An antibody Fv against a bacterial M19 peptidase

The surface this antibody covered on the bacterial peptidase M19 was mostly loops, with short stretches of helix at the edges. It offered exposed prolines, a nonpolar patch and several charged side chains. All the structures and binding effects we will discuss came from computation, and none was measured at the bench.

The target sequence: MDRLGMILDVTHLSDECFWQALDIHQGTVWASHSNCRALVPDPRQFDDDQIKGLIARGGVMGAALDAWMMVPGWTRGKTTPQEMGLKLEVICDHIDHVCQLAGNALHSGIGTDLDGGYGIEQTPEDLDTIADLARIPAMLGKRGYKEEDIANIMHGNYLRLLREAWAE

The starting Fv: VH: EVQLVESGGGLVQPGGSLRLSCAASGYTIRDESTHWVRQAPGKGLEWVARVLDEVDFKSYNQKFKGRFTLSVDNSKNTAYLQMNSLRAEDTAVYYCARGQLDWWGQGTLVTVSS VL: DIQMTQSPSSLSASVGDRVTITCRSSQSLQLLNYVNLVHWYQQKPGKAPKLLIYTAKLLDSGVPSRFSGSGSGTDFTLTISSLQPEDFATYFCSQMLKDPWTFGQGTKVEIK

Structure prediction before any mutation:
């Protein structure tokens, strides 16, 4: 057994490989940027059983900010945020779904797939820079999340996983 | 420019096999779903299957259970539909389409007849 | 499977007429309280279908504004406000919510 404290990222895995990875890997798991298939019925997203599997392992699912992953019916190269009316707040629907499946706010986080080529046409219409992410705490507050829960979602849940990996 | 070109259709006897190709250009086929949709002469549209190679996802209309198989060759930017145990009722124009069925190929005719 | 039922199956109309085609699904196609996973297609003889309307109401690029889509949940409508000679074709609705994706049986719009 390797004791290096590895964290397995299950993002981009096929459904079959997801379950195989969870069966084989005994350490910490997370998804760096995946959304909910219940809200966006695309095989790139996780279904509820996969989300529950990740939760059962103490993992964290990072909500993605790519527009095609946030709202269903998106055609890459054709659909625009303005046409669809896509707002940043939709990410909170994905966060809520994970938290409702978990019964707590310990398994959801903010995942960003930002690589420096961040284009406004591929994100919500009200998300122009990464500084706009600072509005998410207020949106979560309006939905009834407490300050502790918001802090966990914004960064604390990922820090917990890192500390757990290092304790090995 | 996005293009999809089907090929591999033709005349085949009942019980025979045929492999259809969907060559994509203007995008990377691994990154988008590829669908197969068929239309029998004078009939409506019928969804056959889809593949999203990025996550090794394949989904088939149960009507074709076990007879049709999807694959993708990323080096050729091409998706395939392997059709086995063909029947007369499989006679149709077969289209490939991407994503939300927003781009379609021209179709390739499959005729299953003795 | 989600059934898509179009009405009418065919219609005859003159240039300049307003044409309405309806599509009903066997279950709601709405997600996120505002996105309906229904597309509308036009097909001319010997040609592949062409996307007209996506997500129930948004026009595809290059589609004339005389085409419009409306509805939500289970009931959807395609409207052509003033029929033109190039609009004589067969029209299909399709659902994208669950596999297998399914199509309405089609509505043939013919010249009167």
């Amino acid at each position: 057994m390797d004791r290096l404290g590895m964290i397995l990222d299950v993002t981009h895995l096929s459904d079959e490989c997801f379950w195989q990875a969870l069966d084989i890997h005994q350490g910490t798991v997370w998804a760096s940027h995946s959304n909910c298939r219940a809200l966006v019925p695309d095989p790139r997203q996780f279904d509820d059983d996969q989300i529950k599997g990740l939760i059962a392992r103490g993992g964290v699912m990072g909500a993605a900010l790519d527009a095609w992953m946030m709202v269903p019916g998106w055609t890459r190269g054709k659909t625009t945020p303005q046409e669809m009316g896509l707002k940043l707040e939709v990410i909170c629907d994905h966060i809520d779904h994970v938290c409702q499946l978990a019964g707590n706010a310990l398994h959801s986080g903010i995942g960003t797939d930002l690589d420096g080529g961040y284009g406004i046409e591929q994100t919500p219409e009200d998300l122009d820079t990464i500084a706009d992410l600072a509005r998410i705490p207020a949106m979560l507050g309006k939905r009834g999340y407490k300050e502790e829960d918001i802090a966990n979602i914004m960064h604390g849940n990922y820090l917990r996983l890192l500390r757990e990996a290092w304790a090995e | 420019e996005v293009q999809l070109v089907e090929s591999g259709g033709g005349l085949v006897q009942p019980g025979g096999s045929l492999r259809l190709s969907c060559a994509a250009s203007g995008y990377t086929i691994r990154d988008e779903s590829t669908h197969w949709v068929r239309q029998a002469p004078g009939k409506g549209l019928e969804w056959v299957a889809r593949v999203l190679d990025e996550v090794d996802f394949k989904s088939y209309n149960q009507k074709f259970k076990g007879r049709f198989t999807l694959s993708v060759d990323n080096s050729k930017n091409t998706a395939y539909l392997q059709m086995n145990s063909l029947r007369a009722e499989d006679t149709a124009v077969y289209y490939c389409a991407r994503g939300q069925l927003d781009w379609w190929g021209q179709g390739t005719l499959v005729t299953v007849s003795s | 499977d989600i059934q898509m039922t179009q009405s009418p199956s065919s219609l005859s109309a003159s240039v300049g007429d307003r044409v309405t085609i309806t599509c009903r699904s066997s279950q709601s196609l709405q997600l996120l309280n505002y996105v309906n996973l229904v597309h509308w297609y036009q097909q001319k003889p010997g040609k592949a279908p062409k996307l007209l309307i996506y997500t129930a109401k948004l026009l595809d690029s290059g589609v004339p504004s005389r085409f419009s889509g409306s509805g939500s949940g289970t009931d959807f409508t395609l409207t052509i406000s003033s029929l033109q000679p190039e609009d004589f074709a067969t029209y299909f609705c399709s659902q994208m919510l669950k596999d297998p994706w399914t199509f309405g049986q089609g509505t043939k719009v013919e010249i009167k």

We will mark heavy-chain residues H: and light-chain residues L:, leaving target residues unprefixed and numbering each chain sequentially, without an antibody scheme. At the start, the heavy chain covered Pro43 and formed salt bridges to Arg44, Arg76 and Lys78, while light-chain CDR1 lay across Leu39, Pro41, Val71 and Pro72. Each mutant was made from, and compared with, the best design up to that point, which we will call the parent.

The mutant H:Phe57Met was classed as affinity-reducing in the prediction. In heavy-chain CDR2, the phenylalanine had rested against Pro43, and methionine kept that contact. A flat aromatic face often suits a proline ring, so the flexible replacement may have made a poorer partner. The parent stayed.

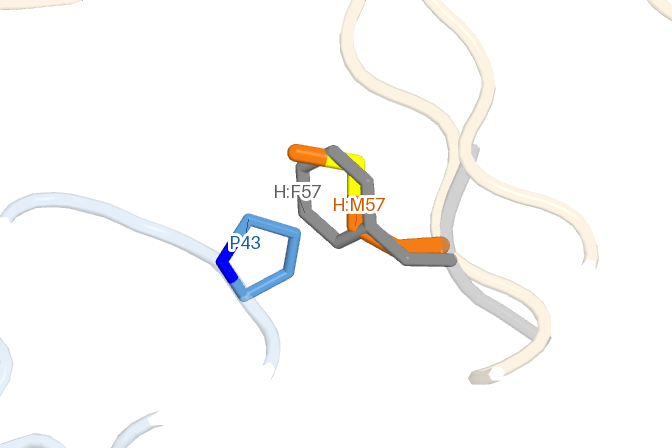
H:Phe57Met beside Pro43, with the old side chain in gray, the new one in orange and the target in blue. Throughout, dashed lines are the polar contacts of just the one model drawn; the text counts only contacts that most of the models share.

When we introduced H:Glu32Gln, what we saw was much looser predicted binding. This CDR1 glutamate had formed a salt bridge with Arg76, and the mutant could not be placed reliably on the target. Glutamine has nearly the same shape without the charge, which suggested that the charge mattered in this parent. The edit was dropped.

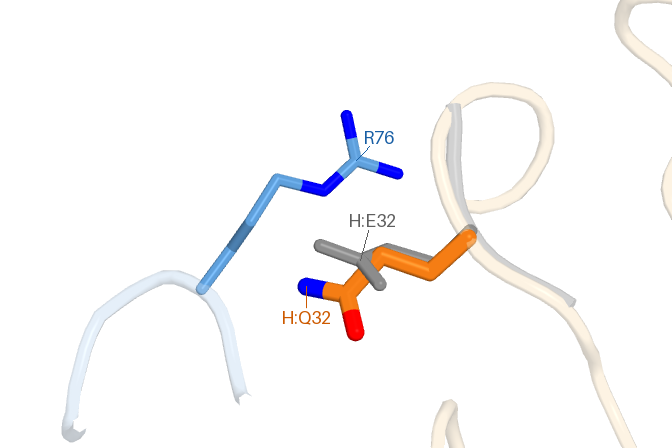
H:Glu32Gln with target residue Arg76.

Versus the parent, the mutant combining H:Glu54Tyr, H:Gln100Phe and L:Leu32Tyr was probably a far weaker binder. H:Glu54 had hydrogen-bonded to His12 and paired with Arg44, H:Gln100 had lain against Gly73, and L:Leu32 had nestled among Leu39, Val71, Pro72 and Asp93. No dependable complex emerged. Lost charge or crowding by the new rings could have been responsible, but we could not separate the edits, and none was kept.

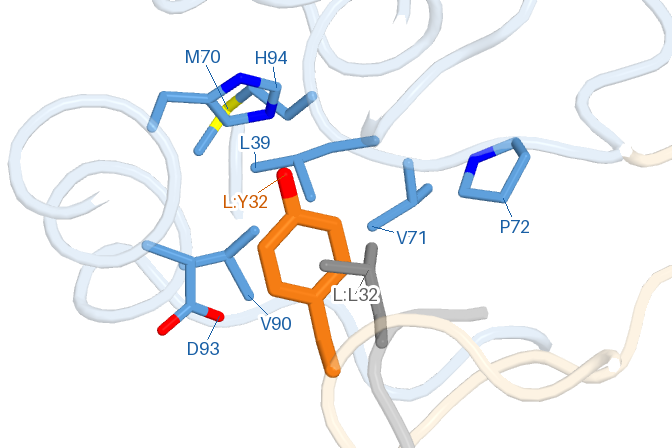
L:Leu32Tyr among Leu39, Val71, Pro72, Val90 and Asp93.

Once L:Tyr54Ser was introduced, the modelled interaction strengthened. This framework tyrosine had touched Thr79 and hydrogen-bonded to Glu83, whereas serine made no lasting contact. Elsewhere, H:Glu32 settled against Arg76 and H:Gln100 reached Thr75. Perhaps the tyrosine's hydrogen bond had held the Fv in a less favorable seat. This mutant became the parent.

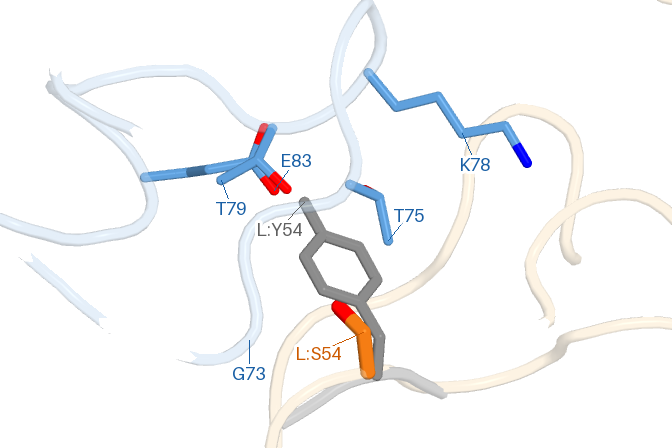
L:Tyr54Ser near Thr75, Lys78, Thr79 and Glu83.

The L:Leu31Gly mutant was expected to bind less avidly than its parent. The CDR1 leucine had covered Pro41 and Pro72, and glycine held neither. Its neighbors shifted: L:Leu32 traded Val71 for His94, and L:Asn33 gained Val71 and a hydrogen bond to the Met84 backbone. Meanwhile L:Leu37 lost Pro41 and H:Gln100 lost Thr75. The new contacts apparently could not repay the loss of nonpolar cover, and the leucine stayed.

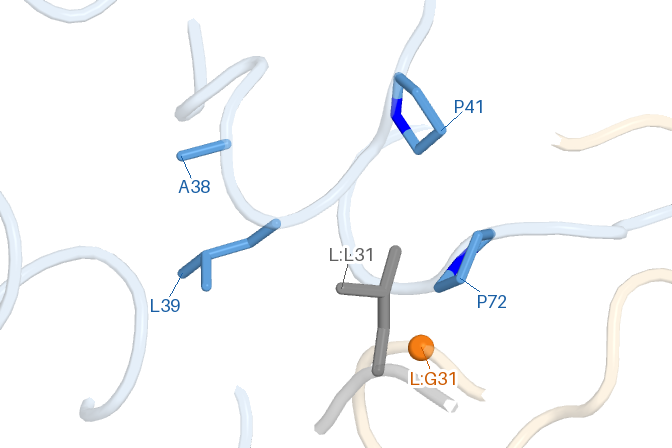
L:Leu31Gly near Leu39, Pro41 and Pro72.

The prediction for L:Tyr34Phe was affinity-neutral. The tyrosine, also in CDR1, had only skimmed Val71, Met84, Gly85, Leu86 and Val90. Without the hydroxyl, the ring sat more firmly on Val71, Met84 and Val90, as might suit so greasy a patch, but H:Val55 lost Arg44. Those shifts may have cancelled, and the edit was not carried forward.

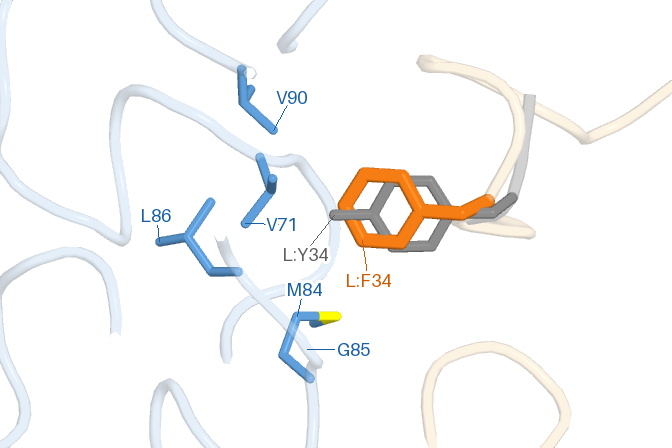
L:Tyr34Phe beside Val71, Met84, Leu86 and Val90.

Introducing H:Arg50Met, L:Tyr34Phe and L:Leu37Pro together gave looser predicted binding. Position H:50 was marginal before and after, and the phenylalanine again met Met84 and Val90. L:Leu37, however, had covered Pro41 and Pro72, while proline merely brushed Gly73. L:Leu32 also lost Pro72, although L:Val35 gained Val71 and L:Thr55 gained Met84. Uncovering the target's prolines was a plausible cause, but the L:37 edit was never tested alone. The parent remained.

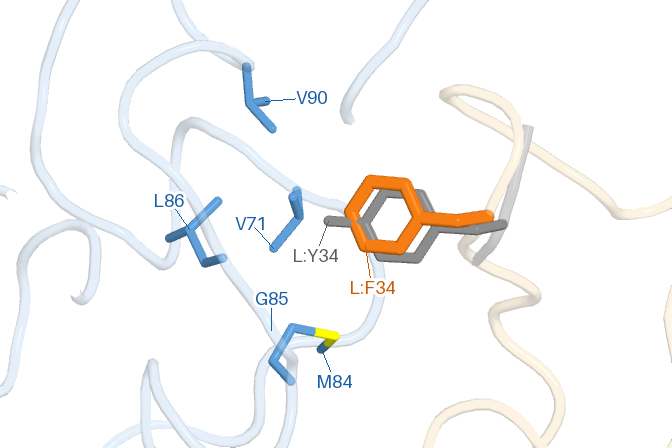
The L:Tyr34Phe edit of this triple mutant, with Val71, Met84 and Val90.

Against the parent, L:Leu97Ile was probably an equally good binder. Both isomers only grazed Pro41 from light-chain CDR3, so moving the branch point presumably changed little that the target could feel. The leucine was retained.

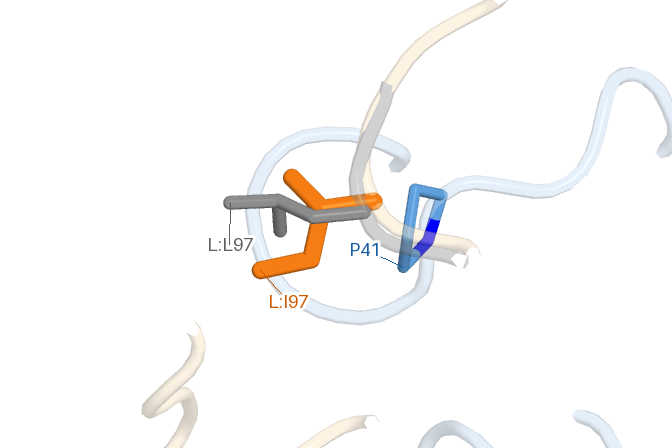
L:Leu97Ile near Pro41.

With H:Phe57Tyr in place, the computed interaction persisted essentially unaltered. Tyrosine lay against Pro43 as phenylalanine had. Taken with the methionine result, this suggested that the aromatic ring was the useful feature and the hydroxyl was simply tolerated. The parent did not change.

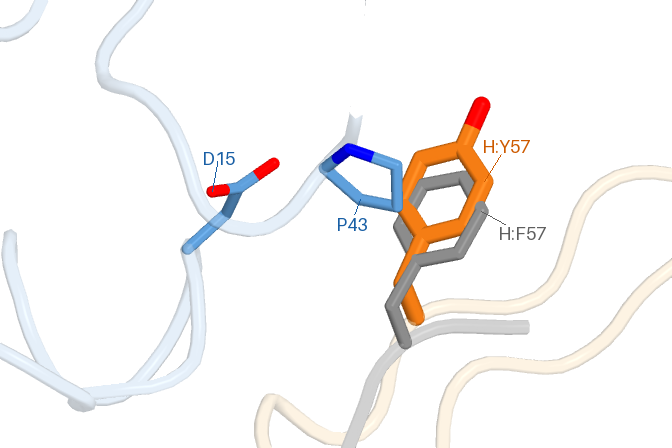
H:Phe57Tyr with Pro43 and Asp15.

The H:Asp102Glu mutant was expected to bind about as well as the parent. In heavy-chain CDR3, the aspartate had touched Thr75 and made a backbone hydrogen bond with Lys78; glutamate touched both residues without that bond. H:Gln100 exchanged Thr75 for a hydrogen bond to the Trp74 backbone, H:Trp103 gained Thr75, and H:Glu32 fitted less closely against Arg76. It looked like an even trade, and aspartate stayed.

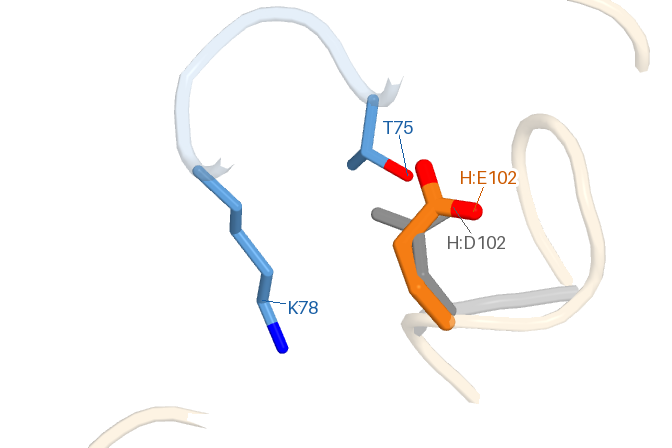
H:Asp102Glu beside Thr75 and Lys78.

H:Val55Glu fell into the affinity-neutral class in the model. The CDR2 valine had contacted His12, Pro43 and Arg44, and glutamate kept Pro43 and Arg44 without forming a salt bridge. H:Glu54 lost its hydrogen bond to His12, H:Gln100 lost Thr75, and H:Asp56 came near the like-charged Glu16. The contacts did not explain why this cost so little. The edit was left behind.

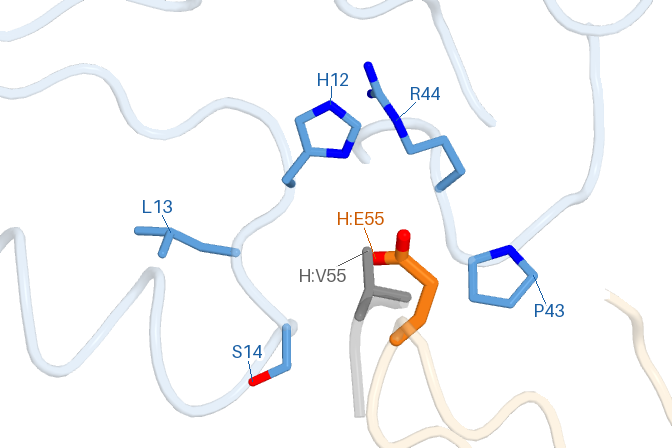
H:Val55Glu near His12, Pro43 and Arg44.

When we introduced H:Asp56Glu, predicted binding held steady. Either acid made only glancing contact with Ser14, so the extra methylene probably had nothing to engage at this edge of the interface. We continued with the same parent.

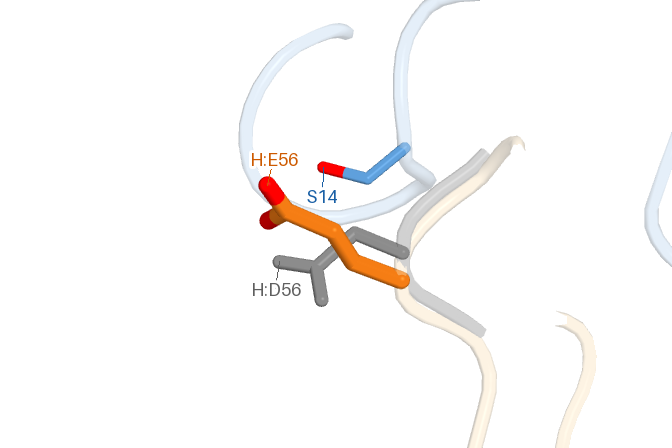
H:Asp56Glu near Ser14.

Compared with the parent, the mutant carrying H:Val55Ile, L:Leu32Gly and L:Leu97Arg was probably a much weaker binder. It gave no trustworthy binding arrangement. The valine had met His12, Pro43 and Arg44, and L:Leu97 had been peripheral to Pro41. Removing the L:Leu32 side chain from among Leu39, Val71, Pro72 and Asp93 was an obvious suspect, though the added bulk and charge elsewhere could also have contributed. All three edits were discarded.

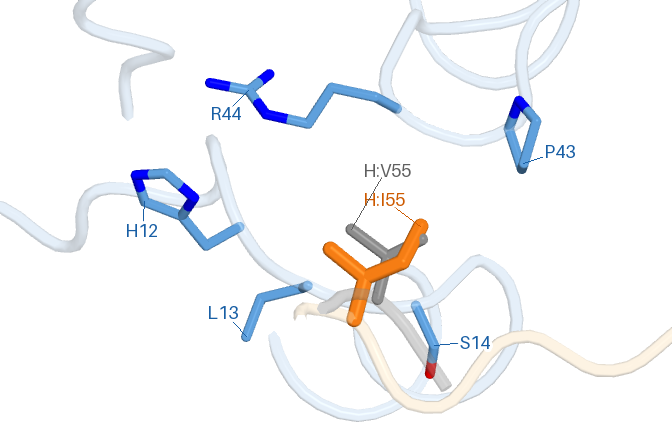
H:Val55Ile with His12, Pro43 and Arg44.

Once L:Ser54Phe, L:Leu58Asn and L:Met96Ser were introduced, the predicted interaction grew stronger. Phenylalanine restored the contact with Thr79, without the hydroxyl that had tied the original tyrosine to Glu83. In CDR2, asparagine drew back from Glu83 and Met84, where leucine had rested, and position L:96 stayed at the fringe of Pro41. L:Leu32 gained Val90 and L:Val35 gained Val71.

The heavy chain gave something up: H:Glu32 lost its salt bridge to Arg76, while H:Arg98 lost its hydrogen bond to that residue's backbone and approached the like-charged Lys78. A better light-chain fit may have outweighed this, though no single edit could claim the credit. All three passed into the new parent.

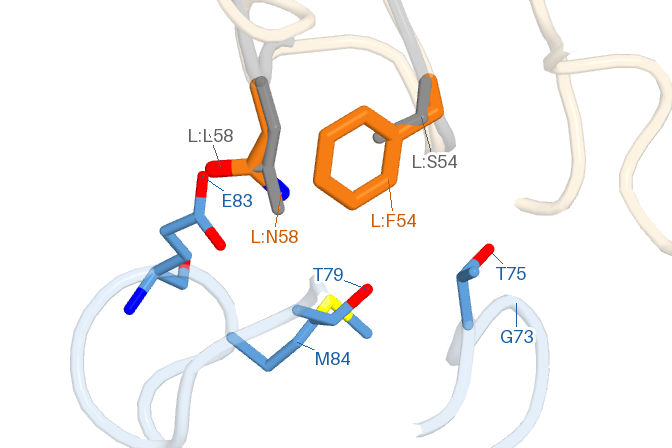
L:Leu58Asn and L:Ser54Phe near Thr79, Glu83 and Met84.

The mutant with H:Asp56Glu, L:Leu37Trp and L:Leu97Trp was expected to bind far less avidly than this parent. No convincing complex was obtained. L:Leu37 had covered Pro41 and Pro72, while the other two residues had only brushed Ser14 and Pro41, respectively. Since H:Asp56Glu had been harmless in the previous parent, one or both tryptophans may have crowded the prolines. The parent was kept.

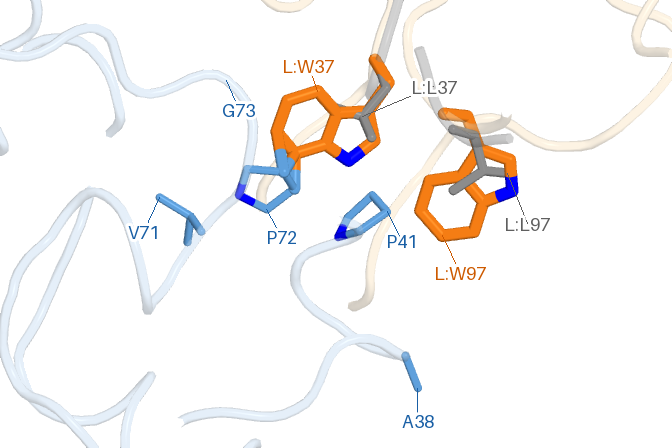
L:Leu37Trp and L:Leu97Trp around Pro41, Val71 and Pro72.

L:Phe54Gly was classified as likely affinity-reducing. The contact with Thr79 vanished, and L:Leu32 lost Val90, L:Val35 lost Val71 and L:Thr55 lost Met84. In this setting the ring appeared to support the wider light-chain fit, so it stayed. Because serine had earlier outperformed tyrosine, size alone could not explain this position; the tyrosine hydroxyl or the different neighbors may have mattered.

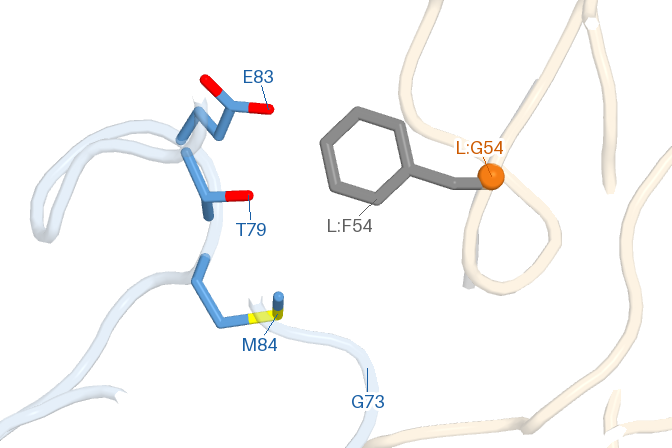
L:Phe54Gly near Thr79, Glu83 and Met84.

On introducing L:Ser96Trp, we saw looser binding in the model. Serine had hardly reached Pro41, whereas tryptophan pressed against Pro72 and Gly73. The close approach of H:Arg98 to Lys78 was relieved, but L:Leu32 lost Val90 and L:Val35 lost Val71. The large ring may have levered CDR1 off the nonpolar patch, and it was not adopted.

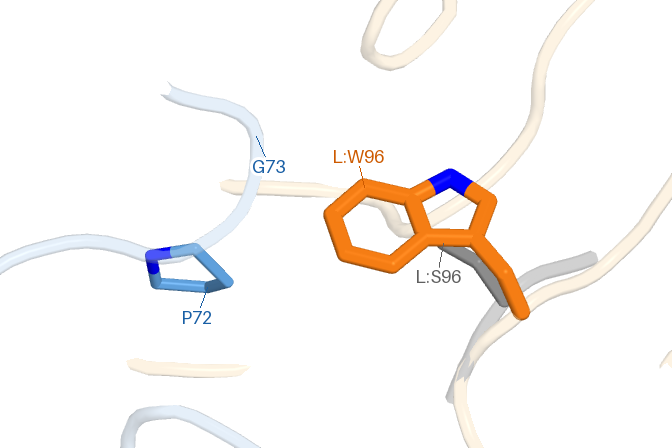
L:Ser96Trp beside Pro72 and Gly73.

The best design overall therefore differed from the start by L:Tyr54Phe, reached by way of serine, together with L:Leu58Asn and L:Met96Ser. It was predicted to bind far better than the starting Fv, with moderate confidence in its modelled interface.

Its sequence: VH: EVQLVESGGGLVQPGGSLRLSCAASGYTIRDESTHWVRQAPGKGLEWVARVLDEVDFKSYNQKFKGRFTLSVDNSKNTAYLQMNSLRAEDTAVYYCARGQLDWWGQGTLVTVSS VL: DIQMTQSPSSLSASVGDRVTITCRSSQSLQLLNYVNLVHWYQQKPGKAPKLLIFTAKNLDSGVPSRFSGSGSGTDFTLTISSLQPEDFATYFCSQSLKDPWTFGQGTKVEIK

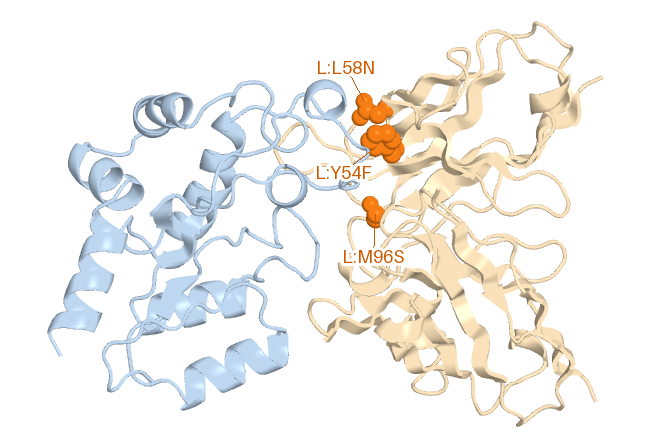
The final complex, with the target in pale blue, the binder in pale orange and the side chains that differ from the start as orange spheres.

So what did this target want? The predictions favored medium-sized nonpolar side chains in light-chain CDR1: leucines at L:31 and L:37 over Pro41 and Pro72, and L:Leu32 and L:Val35 against the patch formed by Val71, Met84 and Val90. They favored an aromatic ring at H:57 on Pro43, flanked by H:Leu52 and H:Val55, and, in the final setting, phenylalanine at L:54 on Thr79.

Among the charges, H:Asp102 and L:Asp60 paired with Lys78 in the final model, where H:Asp31 also held Arg76 through a backbone hydrogen bond. The predictions favored keeping the acid at H:32, although its salt bridge was absent by the end. Conservative swaps at H:56, H:102, L:34 and L:97 made little difference. The changes to avoid were glycine at L:31 or L:54, methionine at H:57 and tryptophan at L:96, and, less certainly because those edits came in groups, sharply shrinking or enlarging L:Leu32 or L:Leu37.